# Nanobody variants against the probable lipoprotein NlpC

The target is the probable lipoprotein NlpC (ORF-17) from Gammaproteobacteria.

Target sequence: MRYYLVLIVMILAGCSSHAPGPNAKLSDSVAVIAQLNDQLDQWRGAPYRYGGMNRGGVDCSGFVYLTFRERFNLQLPRTTSAQTDVGTRIDKSELLPGDLVFFKTGRGQNGLHVGIYDTDSHFIHASTRRGVTRSSLDNVYWQKAFWQARRI

Starting nanobody, numbered sequentially along the chain: EVQLVESGGRLVRTGGSLRLSCAASGDTSSIDAYGWFRQAPGKEREVVAEILRSTDNTWHADFVKGRFTISRDNAKNTVYLQMNSLKPEDTAVYYCAAETLSSTGDEYDHWGQGTQVTVSS

Predicted starting complex, target first:
């Protein structure tokens, strides 16, 4: 009787002590790609605005912040600098949809830029030139600017 | 070098349809994306639709959604704009553009000469 109660409690406690790995909303890459494509379809062409938080103007970390809140129900820090410290560092060769990609562009806040990896070496972001758009990591400019990647 | 040549622009009636073509030549493997743009007299050039070269990923501006469709045929290095339910407001010079992997980032770096589309009542 006493050992069975301890065993039952240990089983229940064991289940609750194992935190999940990656965020569950980000673990299904097909679903993440669909969400990012729909986000881009709604936001494409929204102009870049430093500190902006809407479709009339948004900055790079603002677009990331809003996308994660609206599509994945995840609260990220608002600034690019704070976003560089979230989650786990990911090698460029191991990128998955939803990973954050960071660049040293010399523009934006502290010369940093952030986007969201989707697929096929492409990422979505608020570009200073084009507003919200999709760009290639294989482009010479973005290759040279690439700094690090993070998985939430 | 990449070269782009548009064709198919002409006079059509309101409600009509038209297909534009853009033939790409040269170093077409360097192309990451194609775009269709338009410019009406006295207006700024505006993006109509975009397509990635290597995937079925497309985008269309809100003012043409449900009416225009971008597509491509990689075997022919050709991108198309199918234009349905045409309106007088669609009257413009239509340009094909490409962004290559050697661009300066987020820039369409090659452009065609343009083809005139005129929609009459």
């Amino acid at each position: 009787m006493r050992y069975y109660l301890v065993l039952i409690v240990m089983i229940l406690a064991g289940c609750s002590s194992h935190a999940p790995g990656p965020n569950a909303k980000l673990s299904d890459s097909v679903a993440v790609i669909a969400q990012l494509n729909d986000q881009l379809d709604q936001w494409r062409g929204a102009p870049y605005r430093y500190g902006g938080m809407n479709r009339g103007g948004v900055d790079c970390s603002g677009f990331v912040y809003l996308t994660f809140r609206e599509r994945f129900n995840l609260q990220l820090p608002r600034t690019t600098s704070a976003q560089t410290d979230v989650g786990t560092r990911i090698d460029k060769s191991e990128l998955l949809p939803g990973d954050l990609v960071f660049f040293k562009t010399g523009r934006g806040q502290n010369g940093l830029h952030v986007g969201i990896y989707d697929t096929d070496s492409h990422f979505i972001h608020a570009s200073t030139r084009r507003g919200v758009t999709r760009s290639s990591l294989d482009n010479v400019y973005w290759q040279k600017a690439f700094w690090q990647a993070r998985r939430i | 070098e990449v070269q782009l040549v548009e064709s198919g622009g002409r006079l059509v009636r309101t409600g009509g349809s038209l297909r534009l073509s853009c033939a790409a030549s040269g170093d077409t493997s360097s192309i990451d994306a194609y775009g269709w743009f338009r410019q009406a007299p006295g207006k700024e050039r505006e993006v109509v639709a975009e397509i990635l070269r290597s995937t079925d990923n497309t985008w269309h501006a809100d003012f043409v959604k449900g009416r225009f469709t971008i597509s491509r045929d990689n075997a022919k290095n050709t991108v198309y704009l199918q234009m349905n339910s045409l309106k007088p407001e669609d009257t413009a010079v239509y340009y094909c553009a490409a962004e290559t992997l050697s661009s300066t980032g987020d820039e369409y770096d090659h452009w065609g000469q343009g083809t005139q589309v005129t929609v009459s009542s």

All structures and outcomes here are computed predictions, and none has been checked by experiment.

## L101H

The binder's Leu101, in CDR3, rests against target Asp138 and shares a backbone hydrogen bond with Val140. With histidine here, the design ranks far worse than the start. No reliable pose emerges, so a poor fit for the polar ring is only a guess.

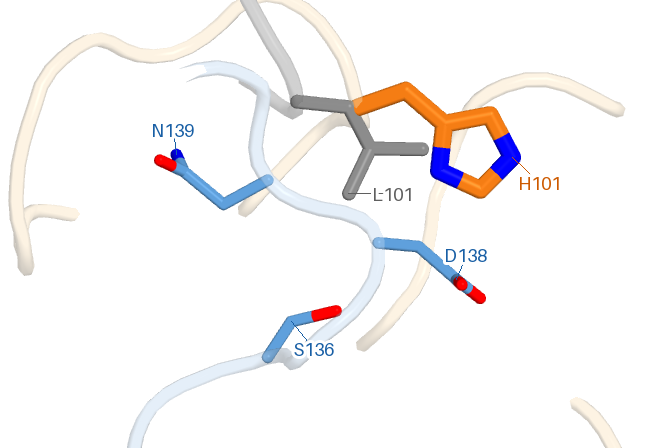
L101H beside Ser136, Asp138 and Asn139, with the old side chain gray, the new one orange and target residues blue. Here and below, any dashes link polar atoms that lie close in one sampled model; the text follows the consensus of the predictions, so the two can differ.

## N57D

In CDR2, Asn57 hydrogen-bonds to target Asn37 and Arg134. The aspartate version is predicted to bind far worse and cannot be placed with confidence. Aspartate keeps the shape, so its charge or the missing amide donor may be responsible.

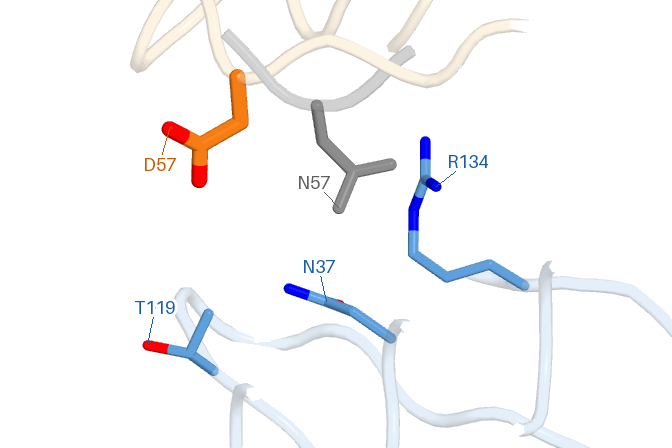
N57D near target Asn37, Thr119 and Arg134.

## W59Y

Trp59 of CDR2 lies against target Arg44. Tyrosine ranks about the same, and the start remains the working design. The new ring still meets Arg44, suggesting that either aromatic serves, although binder Gly105 loses its backbone bond to target Arg129.

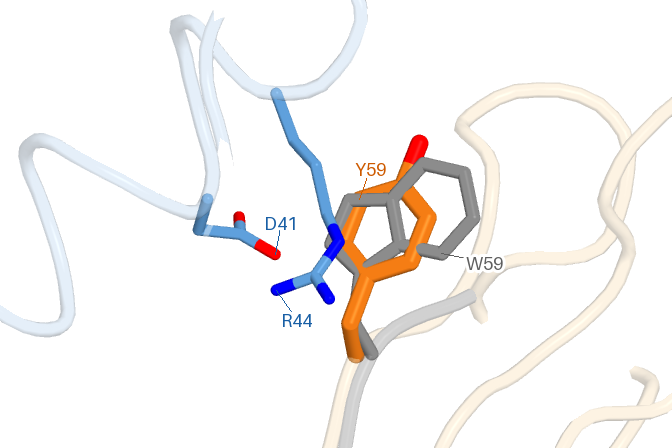
W59Y with target Asp41 and Arg44.

## A33K

Ala33, in CDR1, has no lasting contact with the target. Lysine ranks better, and this becomes the working design. The longer side chain hydrogen-bonds to the backbone of target Arg134, which probably outweighs bringing a positive charge near Arg44.

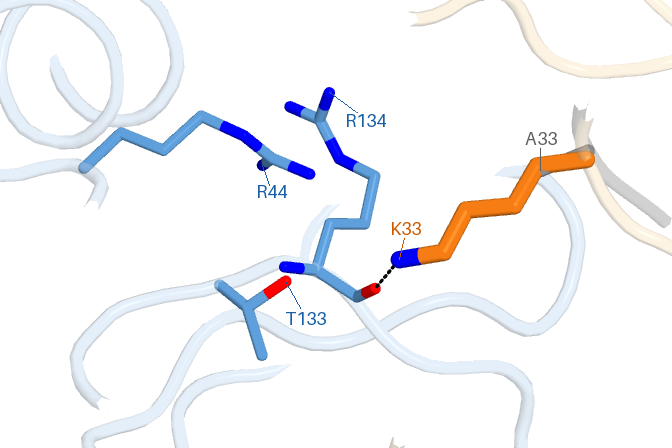
A33K near target Arg44, Thr133 and Arg134.

## E107V

The binder's Glu107, in CDR3, forms a salt bridge with target Arg129. Predicted binding is better with valine, so the swap is kept. Val107 now leans against that arginine. An exposed salt bridge may barely repay the cost of shedding water, letting a nonpolar contact compete.

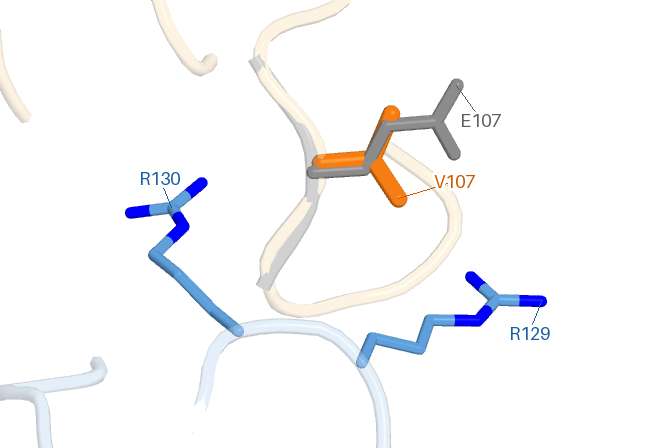
E107V beside target Arg129 and Arg130.

## G105S

Gly105 in CDR3 bonds through its backbone to target Arg129. Serine ranks worse and is dropped. It touches target Tyr141 and Trp142, but binder residues 104, 105 and 107 lose their contacts with Arg129. Adding a side chain probably shifts the loop.

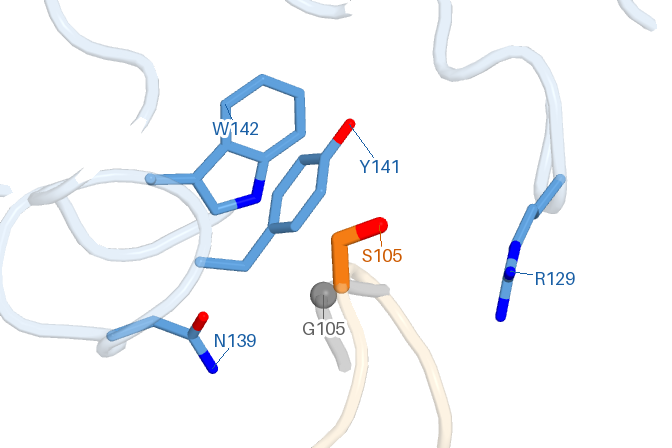
G105S among target Arg129, Asn139, Tyr141 and Trp142.

## L52N

Leu52 of CDR2 sits against target His122. Asparagine leaves the ranking essentially unchanged and is not adopted. It hydrogen-bonds to target Arg44 and touches Arg134, while binder Asn57 trades its bond to target Arg134 for one to Asp41. Gains and losses may cancel.

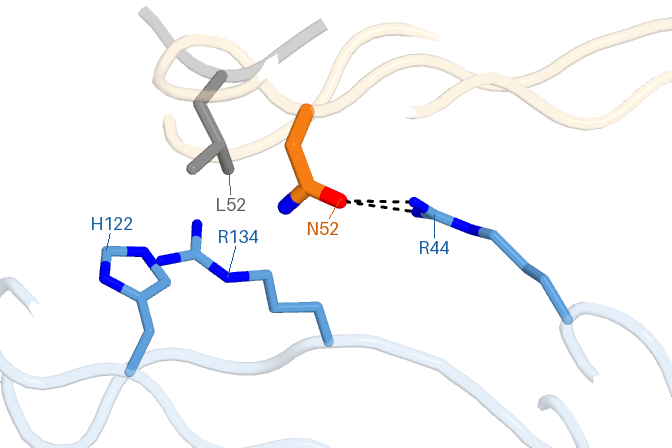
L52N with target Arg44, His122 and Arg134.

## S103F

The CDR3 residue Ser103 hydrogen-bonds to target Asn139. Phenylalanine makes predicted binding far worse, and the model finds no dependable pose. A bulky ring without a hydroxyl plausibly cannot replace a small polar contact.

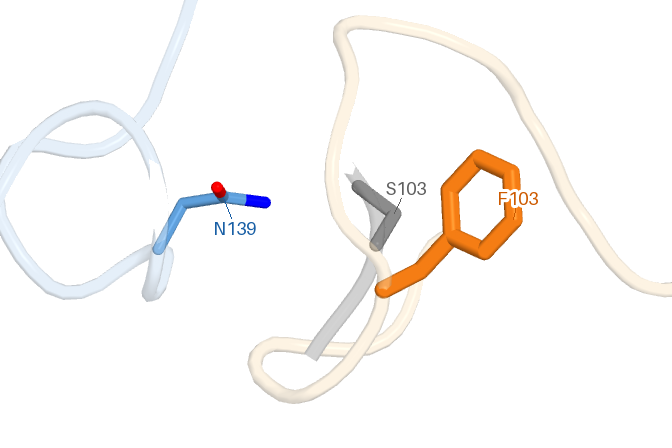
S103F beside target Asn139.

## D56G + T104R

Asp56 in CDR2 makes no persistent target contact, while Thr104 in CDR3 bonds to target Arg129 through both side chain and backbone. The pair ranks better and joins the working design.

Gly56 still has no steady partner, and Arg104 keeps only the backbone bond. Binder Val107 loosens from Arg129, but binder Ser54 gains a hydrogen bond to target Asp120, which binder Thr55 also presses against. Glycine may let CDR2 settle closer, though neither swap is tested alone.

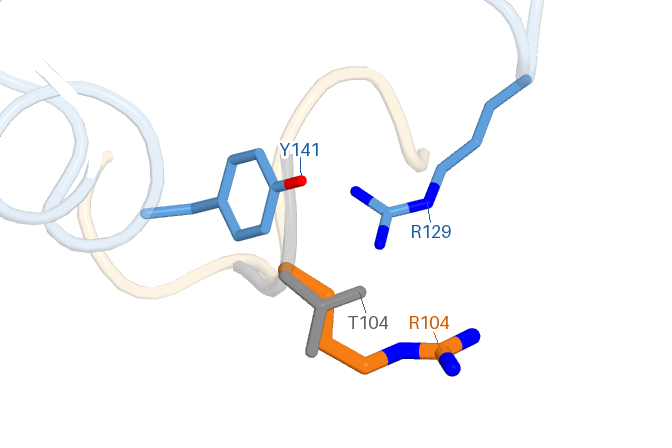
T104R near target Arg129 and Tyr141.

## L52H + D106Q

Binder Leu52 now touches target His122 and Arg134. Asp106, in CDR3, hydrogen-bonds to target Ser127 and Ser135 and nestles against Arg130 and Trp142. This design ranks far worse than the working design and lacks a trustworthy pose. Longer, neutral glutamine might disrupt the serine bonds, but the histidine could also contribute.

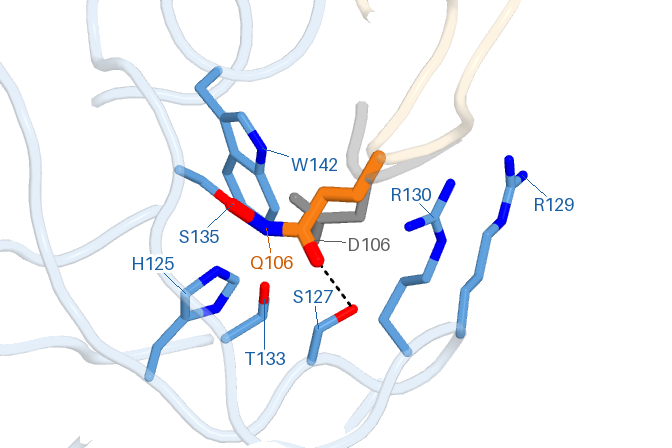
D106Q amid target His125, Ser127, Arg130, Ser135 and Trp142.

## D32S + G105W

Asp32 in CDR1 touches and hydrogen-bonds to target His122, and the backbone of binder Gly105 holds target Arg129. Together the swaps are predicted to bind far worse.

Ser32 only grazes His122. Trp105 keeps the backbone bond and spreads across target Arg107, Arg129, Tyr141 and Trp142, yet binder Ser103 and Arg104 lose hydrogen bonds. The added surface apparently cannot offset the losses in one or both loops.

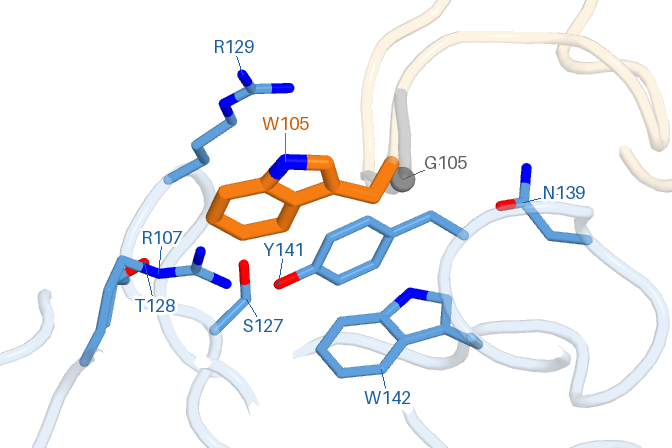
G105W among target Arg107, Arg129, Tyr141 and Trp142.

## N57D + V107A

In the working design, Asn57 only brushes target Asn37 and Arg134, and binder Val107 is equally marginal at target Arg129 and Arg130. Swapping both ranks far worse. The new residues remain peripheral, and binder Arg104 loses its backbone bond to Arg129. These contacts hardly explain so large a drop, though N57D also fares badly alone.

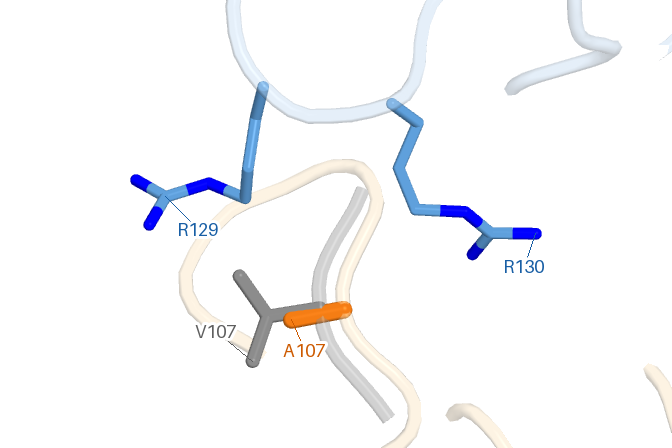
V107A beside target Arg129 and Arg130.

## L52Y + R104F

The binder's Leu52 lies against target His122 and Arg134, while its Arg104 makes a backbone bond to target Arg129. With two aromatics in their place, the design ranks worse. Those contacts survive, and Tyr52 adds a hydrogen bond to the Arg134 backbone, so the contacts leave the decline unexplained.

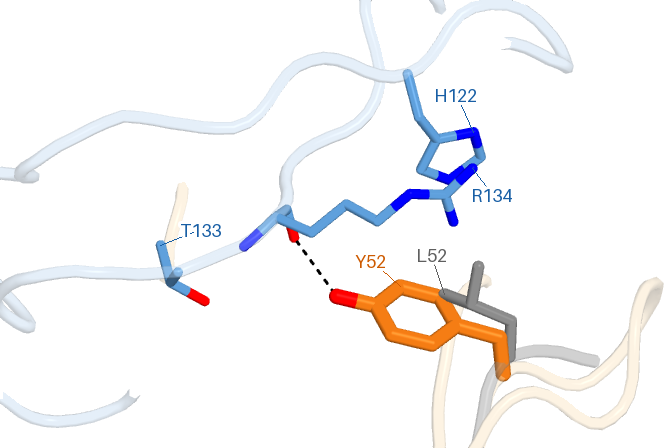
L52Y with target His122, Thr133 and Arg134.

## L101Y + D106E

Binder Leu101 covers target Asp138 and Asn139, and binder Asp106 bridges target Ser127 and Ser135. Predicted binding is far worse when both are enlarged.

Tyr101 keeps its backbone bonds but packs against target Ser136 and Asp138. Glu106 retains both serine bonds and adds others to target His125 and Trp142, while binder Gly105 loses its bond to Arg129. The extra bulk may displace CDR3, which more hydrogen bonds need not make up for.

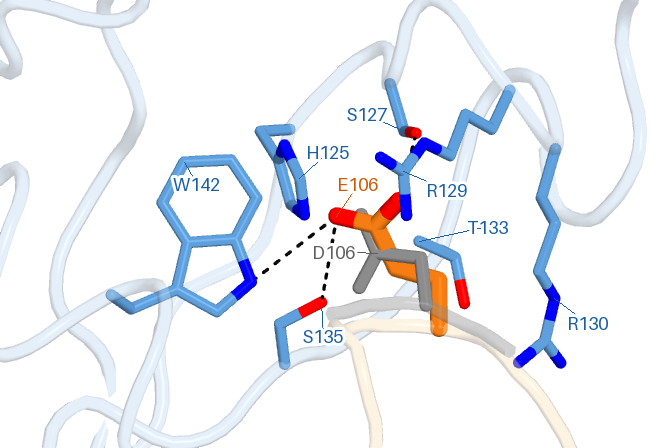
D106E amid target His125, Ser127, Arg130, Ser135 and Trp142.

## D106T

Here binder Asp106, the partner of target Ser127 and Ser135, changes alone. Threonine ranks far worse. It bonds to Ser127 but not Ser135, and the backbone of binder Gly105 switches from target Arg129 to Asn139. A single hydroxyl probably cannot replace a carboxylate that spans two serines near a positive arginine.

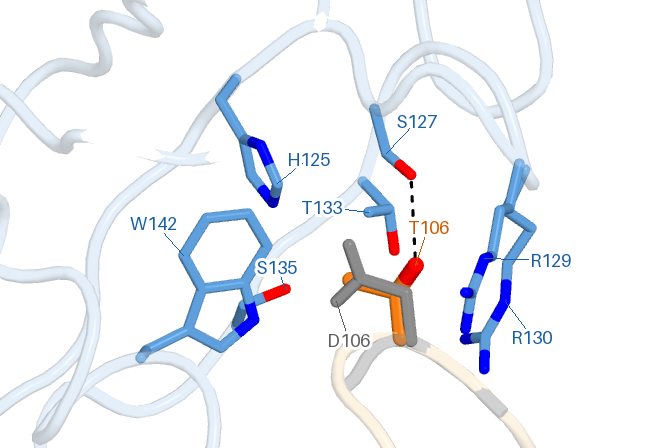
D106T among target Ser127, Arg130, Thr133, Ser135 and Trp142.

## N57M + L101R

Binder Asn57 skims target Asn37 and Arg134, while binder Leu101 rests on target Asp138 and Asn139. The double swap is predicted to bind worse. Met57 settles against Asn37, and Arg101 keeps its backbone bonds but stops packing against Asn139. That loss may matter, and no salt bridge to Asp138 forms in return.

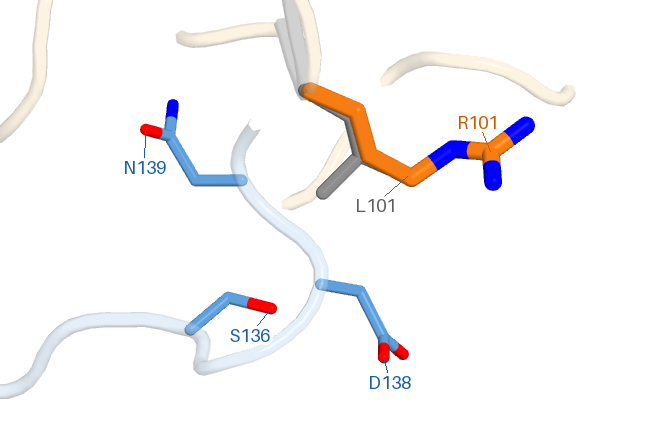
L101R near target Ser136, Asp138 and Asn139.

## E50W

Glu50 in CDR2 forms salt bridges with target Arg44 and Arg130. With tryptophan the design ranks far worse, and its placement is uncertain. The likely cause is replacing a charge shared by two arginines with a large neutral ring.

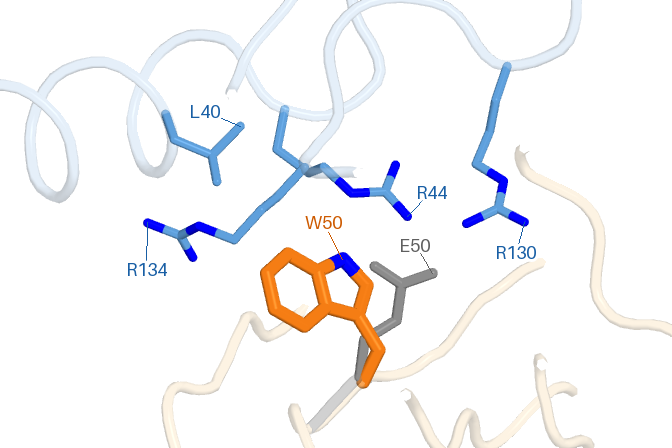
E50W laid onto the working design's pose, near target Leu40, Arg44, Arg130 and Arg134.

## L101T

Binder Leu101 packs against target Asp138 and Asn139, with backbone bonds to Asn139 and Val140. Threonine ranks worse. It keeps the Asp138 and Val140 contacts but loses Asn139, and binder Asp106 stops packing against target Arg130. Leucine's shape seems to suit this surface better than the alternatives tried.

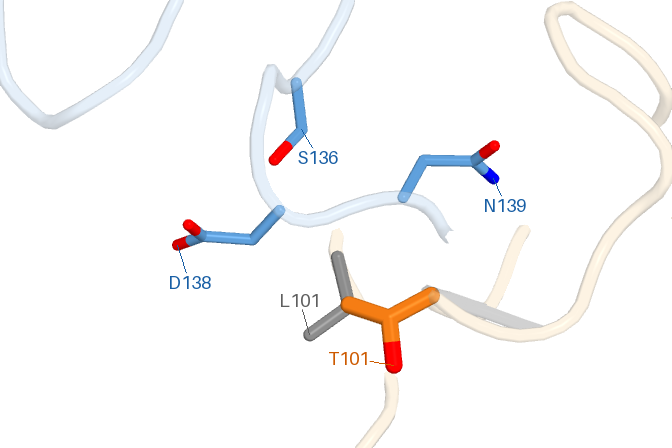
L101T beside target Ser136, Asp138 and Asn139.

## The final design

The best design carries A33K + D56G + T104R + E107V. It ranks far better than the start, and its interface is predicted with confidence.

Final sequence: EVQLVESGGRLVRTGGSLRLSCAASGDTSSIDKYGWFRQAPGKEREVVAEILRSTGNTWHADFVKGRFTISRDNAKNTVYLQMNSLKPEDTAVYYCAAETLSSRGDVYDHWGQGTQVTVSS

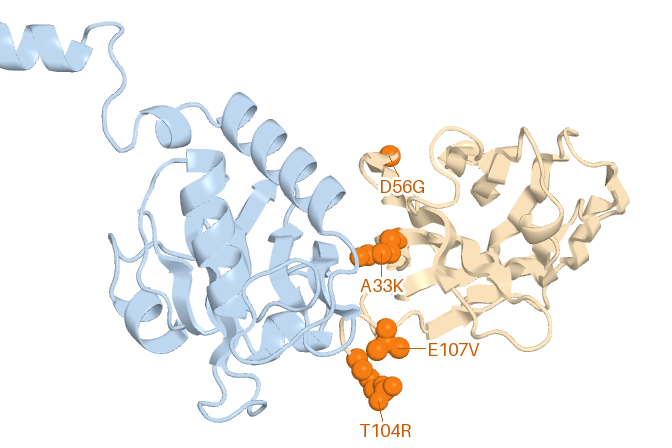
The final complex, with the target pale blue, the binder pale orange and side chains that differ from the start as orange spheres.

## What this target wants from a binder

The predictions favor well-placed acidic side chains. Binder Glu50 pairs with target Arg44 and Arg130, and binder Asp106 offers a short carboxylate to target Ser127 and Ser135. Every design that alters either ranks far worse. Salt bridges from binder Glu99 to target Arg130 and from binder Lys65 to target Asp41 persist but go untested. Negative charge is not favored everywhere: on the binder, aspartate at 57 fares badly, and valine outranks glutamate at 107.

In CDR3, the predictions favor leucine at 101, a small hydrogen-bonding serine at 103 and glycine at 105, preserving the loop's bonds to target Arg129, Asn139 and Val140. In CDR1, they favor a long hydrogen-bond donor such as Lys33 that can reach the backbone of target Arg134. CDR2 allows some freedom, taking tryptophan or tyrosine at 59 and leucine or asparagine at 52. Binder Gly56 and Arg104 are supported only as a pair.

The changes to avoid are removing the key carboxylates, putting bulky rings at binder positions 50 or 103, and enlarging Gly105, even where the new side chain reaches more of the target.